Shaping a minibinder for a DUF5606 domain-containing protein

The surface this binder covers on its target, a DUF5606 domain-containing protein, is made mostly of strands and loops. Hydrophobic side chains form a patch there, bordered by arginine-bearing loops and a glutamate from a helix. The binder has 63 residues and meets this surface with two helices. All structures and binding effects here are computed rather than measured, so they may be mistaken.

Target sequence: MGLDKILAISGKPGLYELKKQTRNGFVAESLTDGKKISVSLRHNVSLLSEIAIYTQTEEVPLAQVLEKVKEKENGAITSVNHKESKTVLANYFSEVLPDYDESRVYPSDIKKVIQWYNLLHSKGMTDFSVEEVSSEEE

Starting binder: NNEDKGIKYIIRYIRRKRMLRRMAEAAIAAGADAAEVERIYEKLLDELERIFQELMRKLEEEQ

Predicted structure:
């Protein structure tokens, strides 16, 4: 099970799995507590597969960042807590992504990466590979 | 499999909405009038929603 149906929903903590369409939106299920919510088409959401983290030279897909966290932790939960100081979080993230752009990547973004990794890990969702999307002719 | 198609359409909608937002932001950064860009964005988003509604209607007809 990859990240292709996993959403971050604006204004809501945690992650959600896209479950089904509705006429005016979709149903999403919380990875935290399994509760389902109805989300309108106009609500701001992000597919995790579309998120990228800035470095000095490029944008690195979140899936690759999560894989680097997994490699660093040998497949376990993170060795640092998302509640650590800004300095501890920055030092940790420098080991994950050494050239990350500190002017664009805030401590709150690092917290989200840690929280999302541990949440996905708790659900056994540690295959962060995303199938390379061939160009779809539309 | 209508549920799989519906999910693909939602993912496509979310991706296209993101693309429209990024294009609007790029236009503003390049010096376009922000109010005019936001008006065009909303018009395009309305069209995207209309396309989504038509796809959902076609799925219902296939059931």
């Amino acid at each position: 099970m990859g990240l292709d149906k996993i959403l971050a929903i604006s204004g809501k903590p945690g992650l959600y799995e896209l479950k089904k369409q509705t006429r005016n939106g979709f149903v999403a299920e919380s990875l935290t507590d399994g509760k389902k919510i109805s989300v309108s088409l106009r609500h701001n959401v992000s597919l995790l597969s579309e998120i990228a983290i800035y470095t000095q030279t490029e944008e690195v897909p979140l899936a690759q960042v999560l894989e680097k966290v997994k490699e660093k932790e040998n497949g376990a939960i993170t060795s640092v807590n998302h509640k650590e100081s800004k300095t501890v979080l920055a030092n940790y993230f420098s080991e994950v992504l050494p050239d990350y752009d500190e002017s664009r990547v805030y401590p709150s973004d690092i917290k989200k990466v840690i929280q999302w990794y541990n949440l996905l890990h708790s659900k056994g969702m540690t295959d962060f590979s995303v199938e390379e999307v061939s160009s779809e002719e539309e | 499999n209508n549920e799989d198609k519906g999910i693909k359409y939602i993912i496509r909608y979310i991706r296209r909405k993101r693309m429209l937002r990024r294009m609007a932001e790029a236009a503003i950064a390049a010096g376009a009038d922000a109010a005019e860009v936001e008006r065009i964005y909303e018009k395009l988003l309305d069209e995207l929603e209309r396309i989504f509604q038509e796809l959902m209607r076609k799925l219902e007809e296939e059931q």

On the binder's first helix, I7, I10, I11 and I14 cover a stretch that includes target L18, F26, V45 and L47. Binder Y13 and K17 hydrogen-bond to the backbone of the target loop around L41, while binder R15 and R18 pair with target E50. The second helix offers acidic side chains to target R42 and R23. Each mutant is made from, and compared with, the best design so far, called the parent.

Would Y13V/R16N/D46Y/F52I hurt how this binder sticks to the target? Yes, it is predicted to hurt. Valine at binder position 13 still touches target L41 but cannot supply tyrosine's hydrogen bond to its backbone, and I52 only grazes the leucine that F52 rests against. D46Y gives up a salt bridge to target R42, while position 16 has no lasting contact either way. A looser hold on this target loop is the likely cause, and the parent stays.

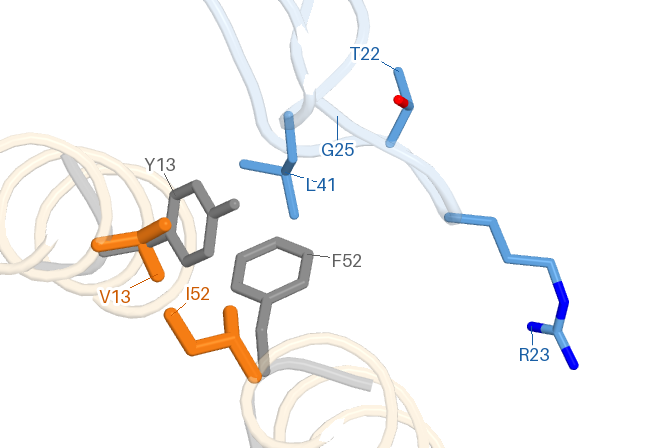
Binder replacements F52I and Y13V near target T22, R23, G25 and L41, with old side chains gray, new ones orange and target residues blue. The close-ups each come from a single predicted structure, whose polar contacts are dashed; the discussion ignores those that don't recur across predictions.

Can I10M/Y13F/K17N/R18Y be regarded as beneficial for engaging the target? No, it is predicted to be inconsequential. Binder M10 keeps the isoleucine's partners and also reaches target G25 and L41, and binder F13 still leans on that leucine. However, the hydrogen bonds from positions 13, 17 and 18 to the target backbone disappear, as does the salt bridge from position 18 to target E50. Added packing may offset the polar losses. The mutant is set aside.

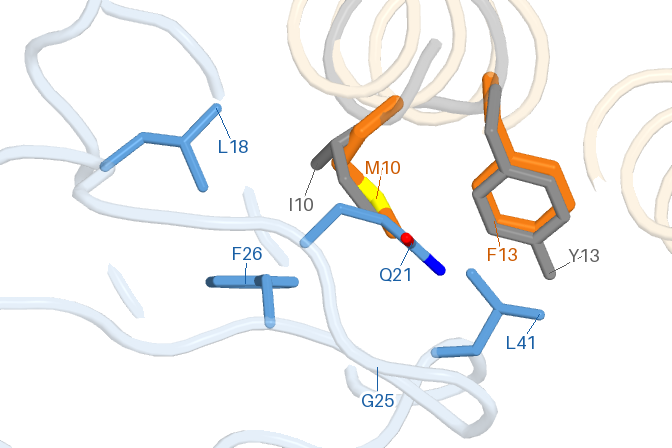
I10M and Y13F with target L18, Q21, G25, F26 and L41.

Does the I10M/I11D/Y13L/R18K mutant retain less affinity than the parent? Yes, it is predicted to retain far less. No reliable bound arrangement emerges, so there are no new contacts to read. One suspect is I11D, which puts a charge where isoleucine lies against target L18, although the accompanying replacements may share the blame.

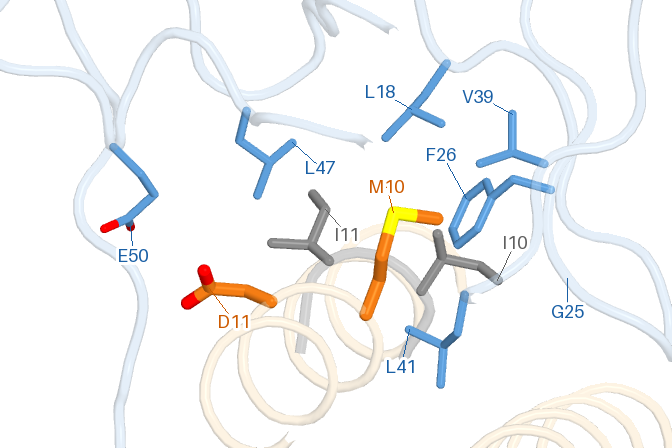
I10M and I11D among target residues including L18, F26, L41 and L47.

Would I7V/Y13H/R18L/L59V weaken the binder's grip? Yes, a weaker grip is expected. The shorter binder V7 no longer reaches target K19, and H13 loses the hydrogen bond to the backbone of target L41. Leucine at position 18 cannot reproduce arginine's polar bonds with target E50, and position 59 loses a faint touch on target Q21. These losses plausibly add up.

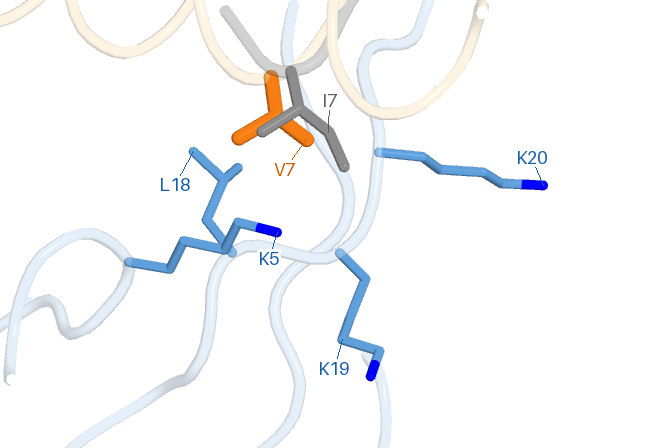
I7V beside target K5, L18, K19 and K20.

Can R57A be counted as a benefit to binding? No, it is computed to make little difference. Neither arginine nor alanine at this second-helix position keeps a steady contact with the target, which probably explains the indifference. The parent keeps R57.

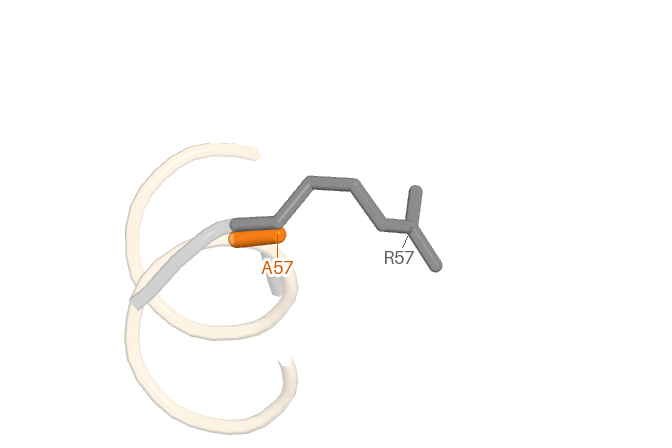
R57A on the binder, with no target residue near enough to draw.

Does I10W/I14L/R18Y/E42T leave less affinity than the parent has? Yes, the predicted loss is large, and the binder cannot be placed with confidence. In the parent, I10 and I14 sit on the hydrophobic strands, while R18 and E42 pair with target E50 and R42 respectively. A bulky tryptophan or a differently branched leucine may spoil the fit against the strands, but neither is tested alone.

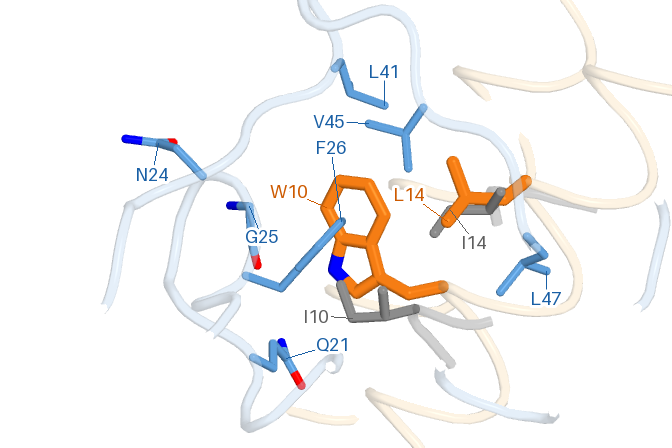
I10W and I14L facing target residues including Q21, F26, V45 and L47.

Would I7M hurt the binder's hold on the target? No, it should have no real effect. Methionine stays against target K5 and L18 but leaves target K19, and binder K17 drops its hydrogen bond to the backbone of target R42. The position seems to accept another hydrophobic side chain of similar size. The parent is unchanged.

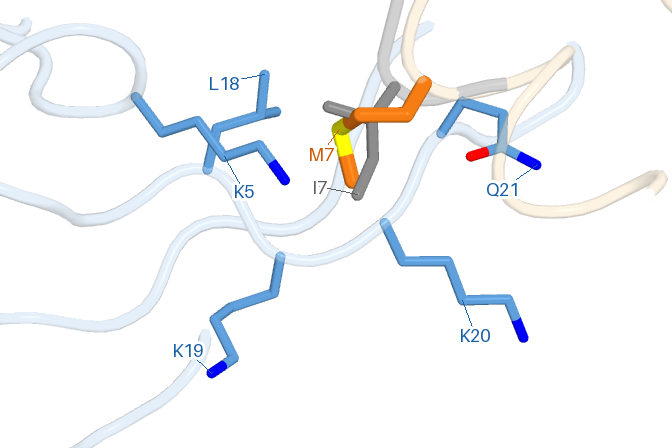
I7M alongside target K5, L18, K19, K20 and Q21.

Can M19R be regarded as helpful for engaging the target? No, modelled binding is about the same. The methionine, on the first helix, has no regular partner in the target, whereas arginine forms a salt bridge with target E137. That residue lies near the end of the chain, where an exposed and possibly mobile ion pair may be worth little. The replacement is not kept.

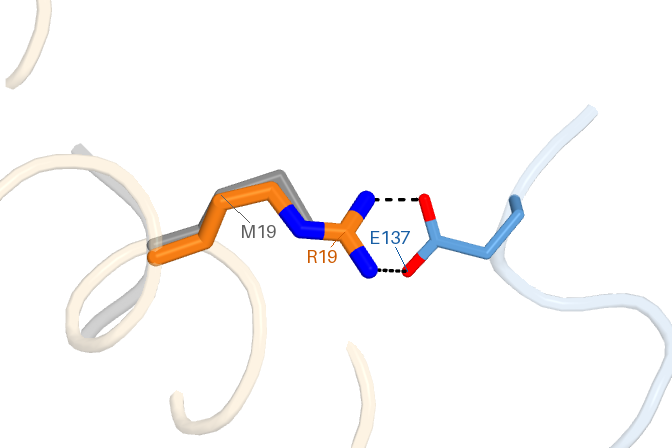
M19R and target E137.

Does the Y13D/R15Y/E49P/E60H mutant hold less affinity than the parent? Yes, far less by prediction, with no dependable placement on the target. The replacements remove the tyrosine on target L41 and side chains that form salt bridges with target E50, R42 and R23. Proline may also distort the binder's second helix, but these effects cannot be separated.

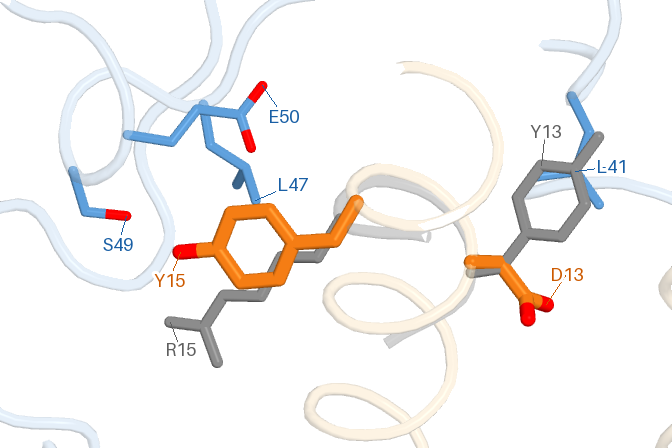
R15Y and Y13D near target L41, L47, S49 and E50.

Would R12K/R15Y/R18Y/Q53H make the binder stick less well? Yes, that is the prediction. Binder R15 and R18 both form salt bridges with target E50, which the neutral tyrosines can only touch. Binder H53 trades a hydrogen bond with target N24 for one with the backbone of target R23, and position 12 stays out of contact. Losing the positive charges around target E50 may contribute, though this mutant does not isolate that change.

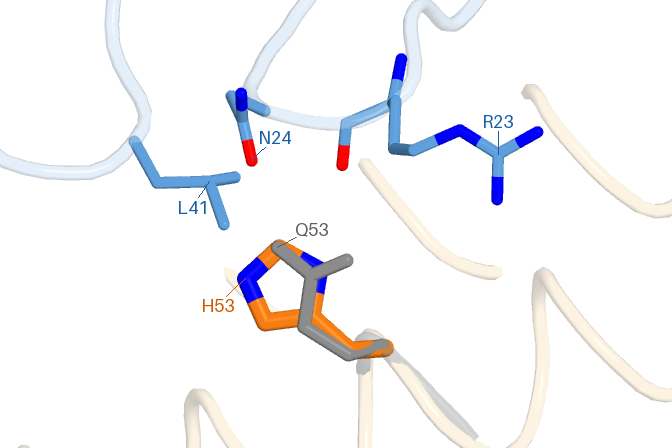
Q53H with target R23, N24 and L41.

Can I14G be considered beneficial for binding? No, it is predicted to be severely detrimental, and no trustworthy complex results. Binder I14 rests on target V45 and L47, and here the damage traces to a single replacement. Glycine probably leaves a gap in the hydrophobic contact and may also destabilize the first helix.

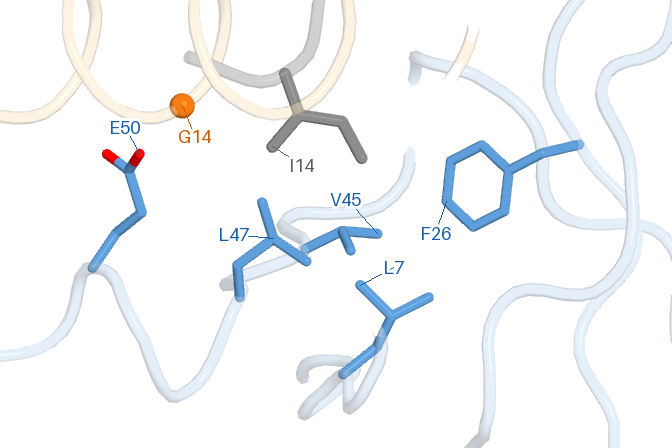
I14G opposite target L7, F26, V45, L47 and E50.

Does I10L/I11L/K17S/R18Y retain less affinity than the parent? No, it is expected to retain about the same. The leucines preserve the isoleucines' contacts, and binder L11 also reaches target L47. Serine loses the hydrogen bonds of binder K17, while Y18 lies against target S46 and E50 without arginine's polar bonds. Hydrophobic coverage may again compensate, but the parent is not displaced.

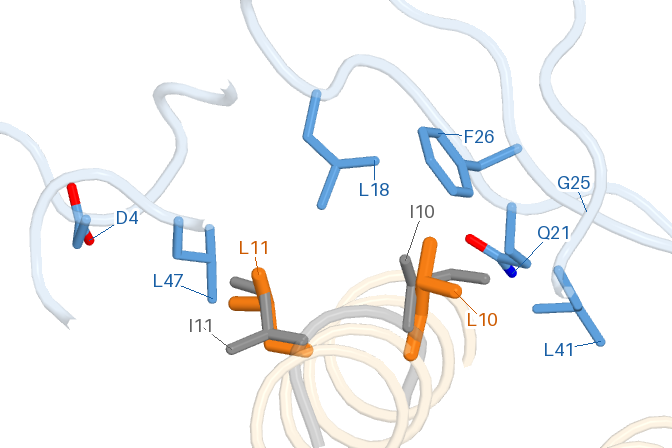
I10L and I11L among target residues including L18, Q21, F26 and L47.

Would E49I hurt how the binder sticks? No, it is actually predicted to help. On the second helix, E49 lies against target L41 and R42 and forms a salt bridge with the arginine. Isoleucine gives up the bridge but keeps both neighbours. Elsewhere, binder M56 gains contact with target R23 and binder L45 loses it with target R42. A nonpolar side chain probably suits the leucine and the arginine's hydrocarbon stem better, especially with binder E42 and D46 still there to meet the charge. This mutant becomes the parent.

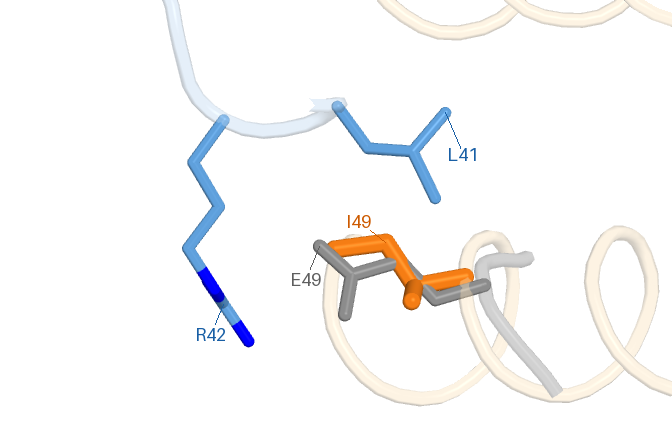
E49I next to target L41 and R42.

Can D4E be regarded as a gain in target engagement? No, it is modelled as inconsequential. Neither acid, early in the first helix, makes lasting contact with the target, so the extra length apparently adds nothing. The parent keeps D4.

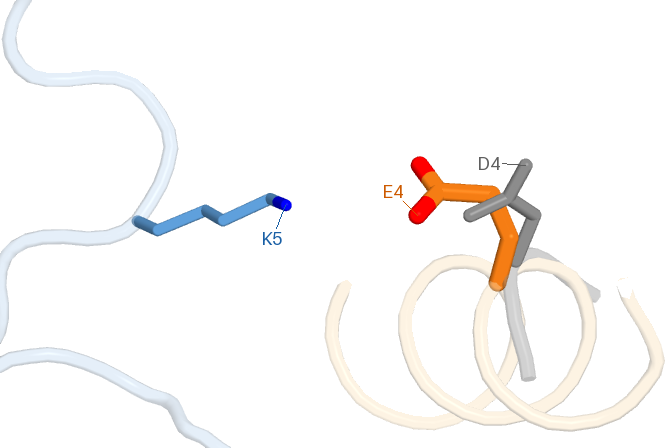
D4E near target K5.

Does R15A/K17M/R18M/M56R have less affinity than the parent? No, its computed affinity is similar. The salt bridges to target E50 and the hydrogen bonds from positions 17 and 18 go, but binder M18 spreads across target S46, L47 and E50, and binder I11 and I14 gain contacts nearby. Binder R56 keeps methionine's partners while bringing a like charge close to target R23. Packing appears able to stand in for the lost bonds, without a net gain, so the parent stays.

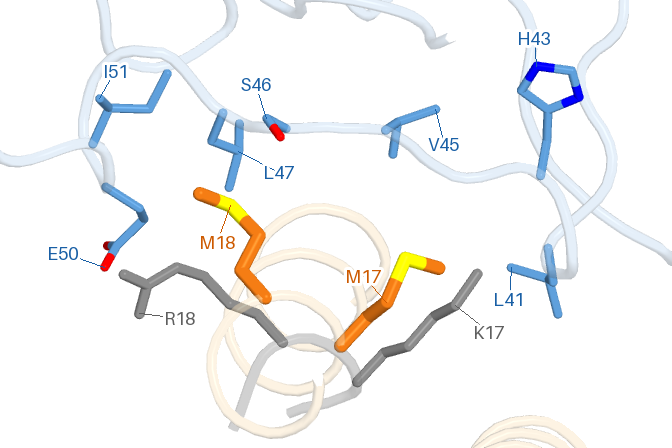
R18M and K17M with target residues including H43, V45, S46, L47 and E50.

Would Q53E harm binding? No, it is predicted to have no real effect. Glutamine's hydrogen bond to target N24 gives way to glancing contacts with target R23, N24 and L41, and no salt bridge forms. That hydrogen bond seems to contribute little. The replacement is not carried forward.

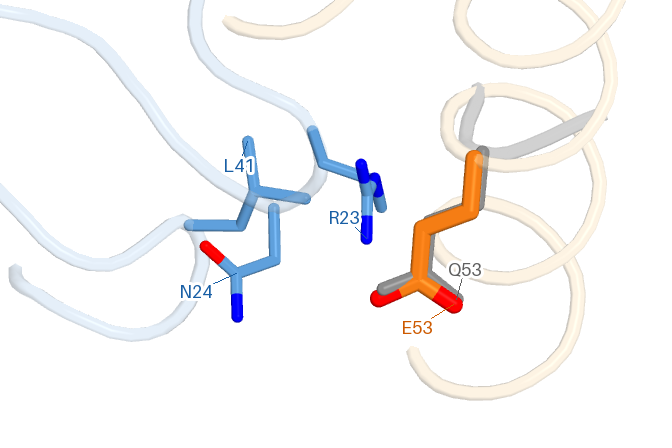
Q53E beside target R23, N24 and L41.

Can I7M/I10M/I11L/R15K be regarded as beneficial for engaging the target? Yes, a benefit is predicted. Binder M7 adds target Q21 to its contacts, M10 leaves target L18 for G25 and L41, and L11 shifts from target L18 to L47. Binder K15 lies against target L47 and E50 without the former salt bridge. Elsewhere, binder E3 gains a backbone hydrogen bond with target Q21, and binder F52 and Q53 engage target R23. The more flexible side chains may settle better onto the strands, but I7M alone is neutral in the earlier parent and the others are never isolated, so the credit goes to the set. All of them are kept.

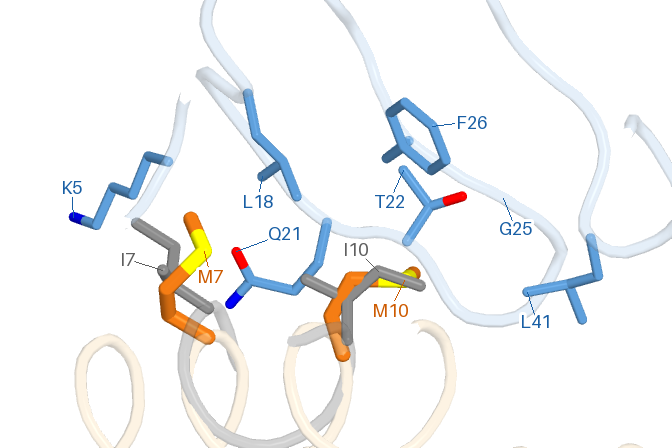
I10M and I7M among target residues including K5, L18, Q21, F26 and L41.

The best design overall carries I7M/I10M/I11L/R15K/E49I. It is predicted to bind better than the starting binder, and its interface is modelled with confidence.

Final binder: NNEDKGMKYMLRYIKRKRMLRRMAEAAIAAGADAAEVERIYEKLLDELIRIFQELMRKLEEEQ

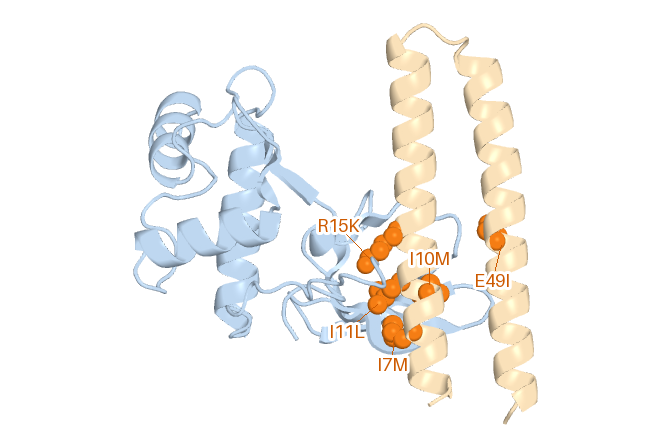
The whole final complex, with the target pale blue, the binder pale orange and the side chains of I7M/I10M/I11L/R15K/E49I as orange spheres.

The predictions favor hydrophobic side chains at binder positions 7, 10, 11 and 14, covering target L18, F26, V45 and L47. The best combination seen is methionine at 7 and 10, leucine at 11 and isoleucine at 14. Around target L41 they favor isoleucine over glutamate at binder position 49, accompanied by F52 and by tyrosine or perhaps phenylalanine at 13. Every mutant with another residue at 13 fares worse, though always with other replacements present.

At the edges, the favored design keeps binder E42 and D46 against target R42, binder E60 against target R23, and binder K15 and R18 near target E50. The polar bonds from positions 15, 17 and 18 appear dispensable when packing takes their place, and an extra salt bridge outside the site brings no predicted gain. Above all, the predictions argue against glycine at 14. With less certainty, since these come in combinations, they also discourage aspartate at 11 or 13, tryptophan at 10 and proline within the second helix.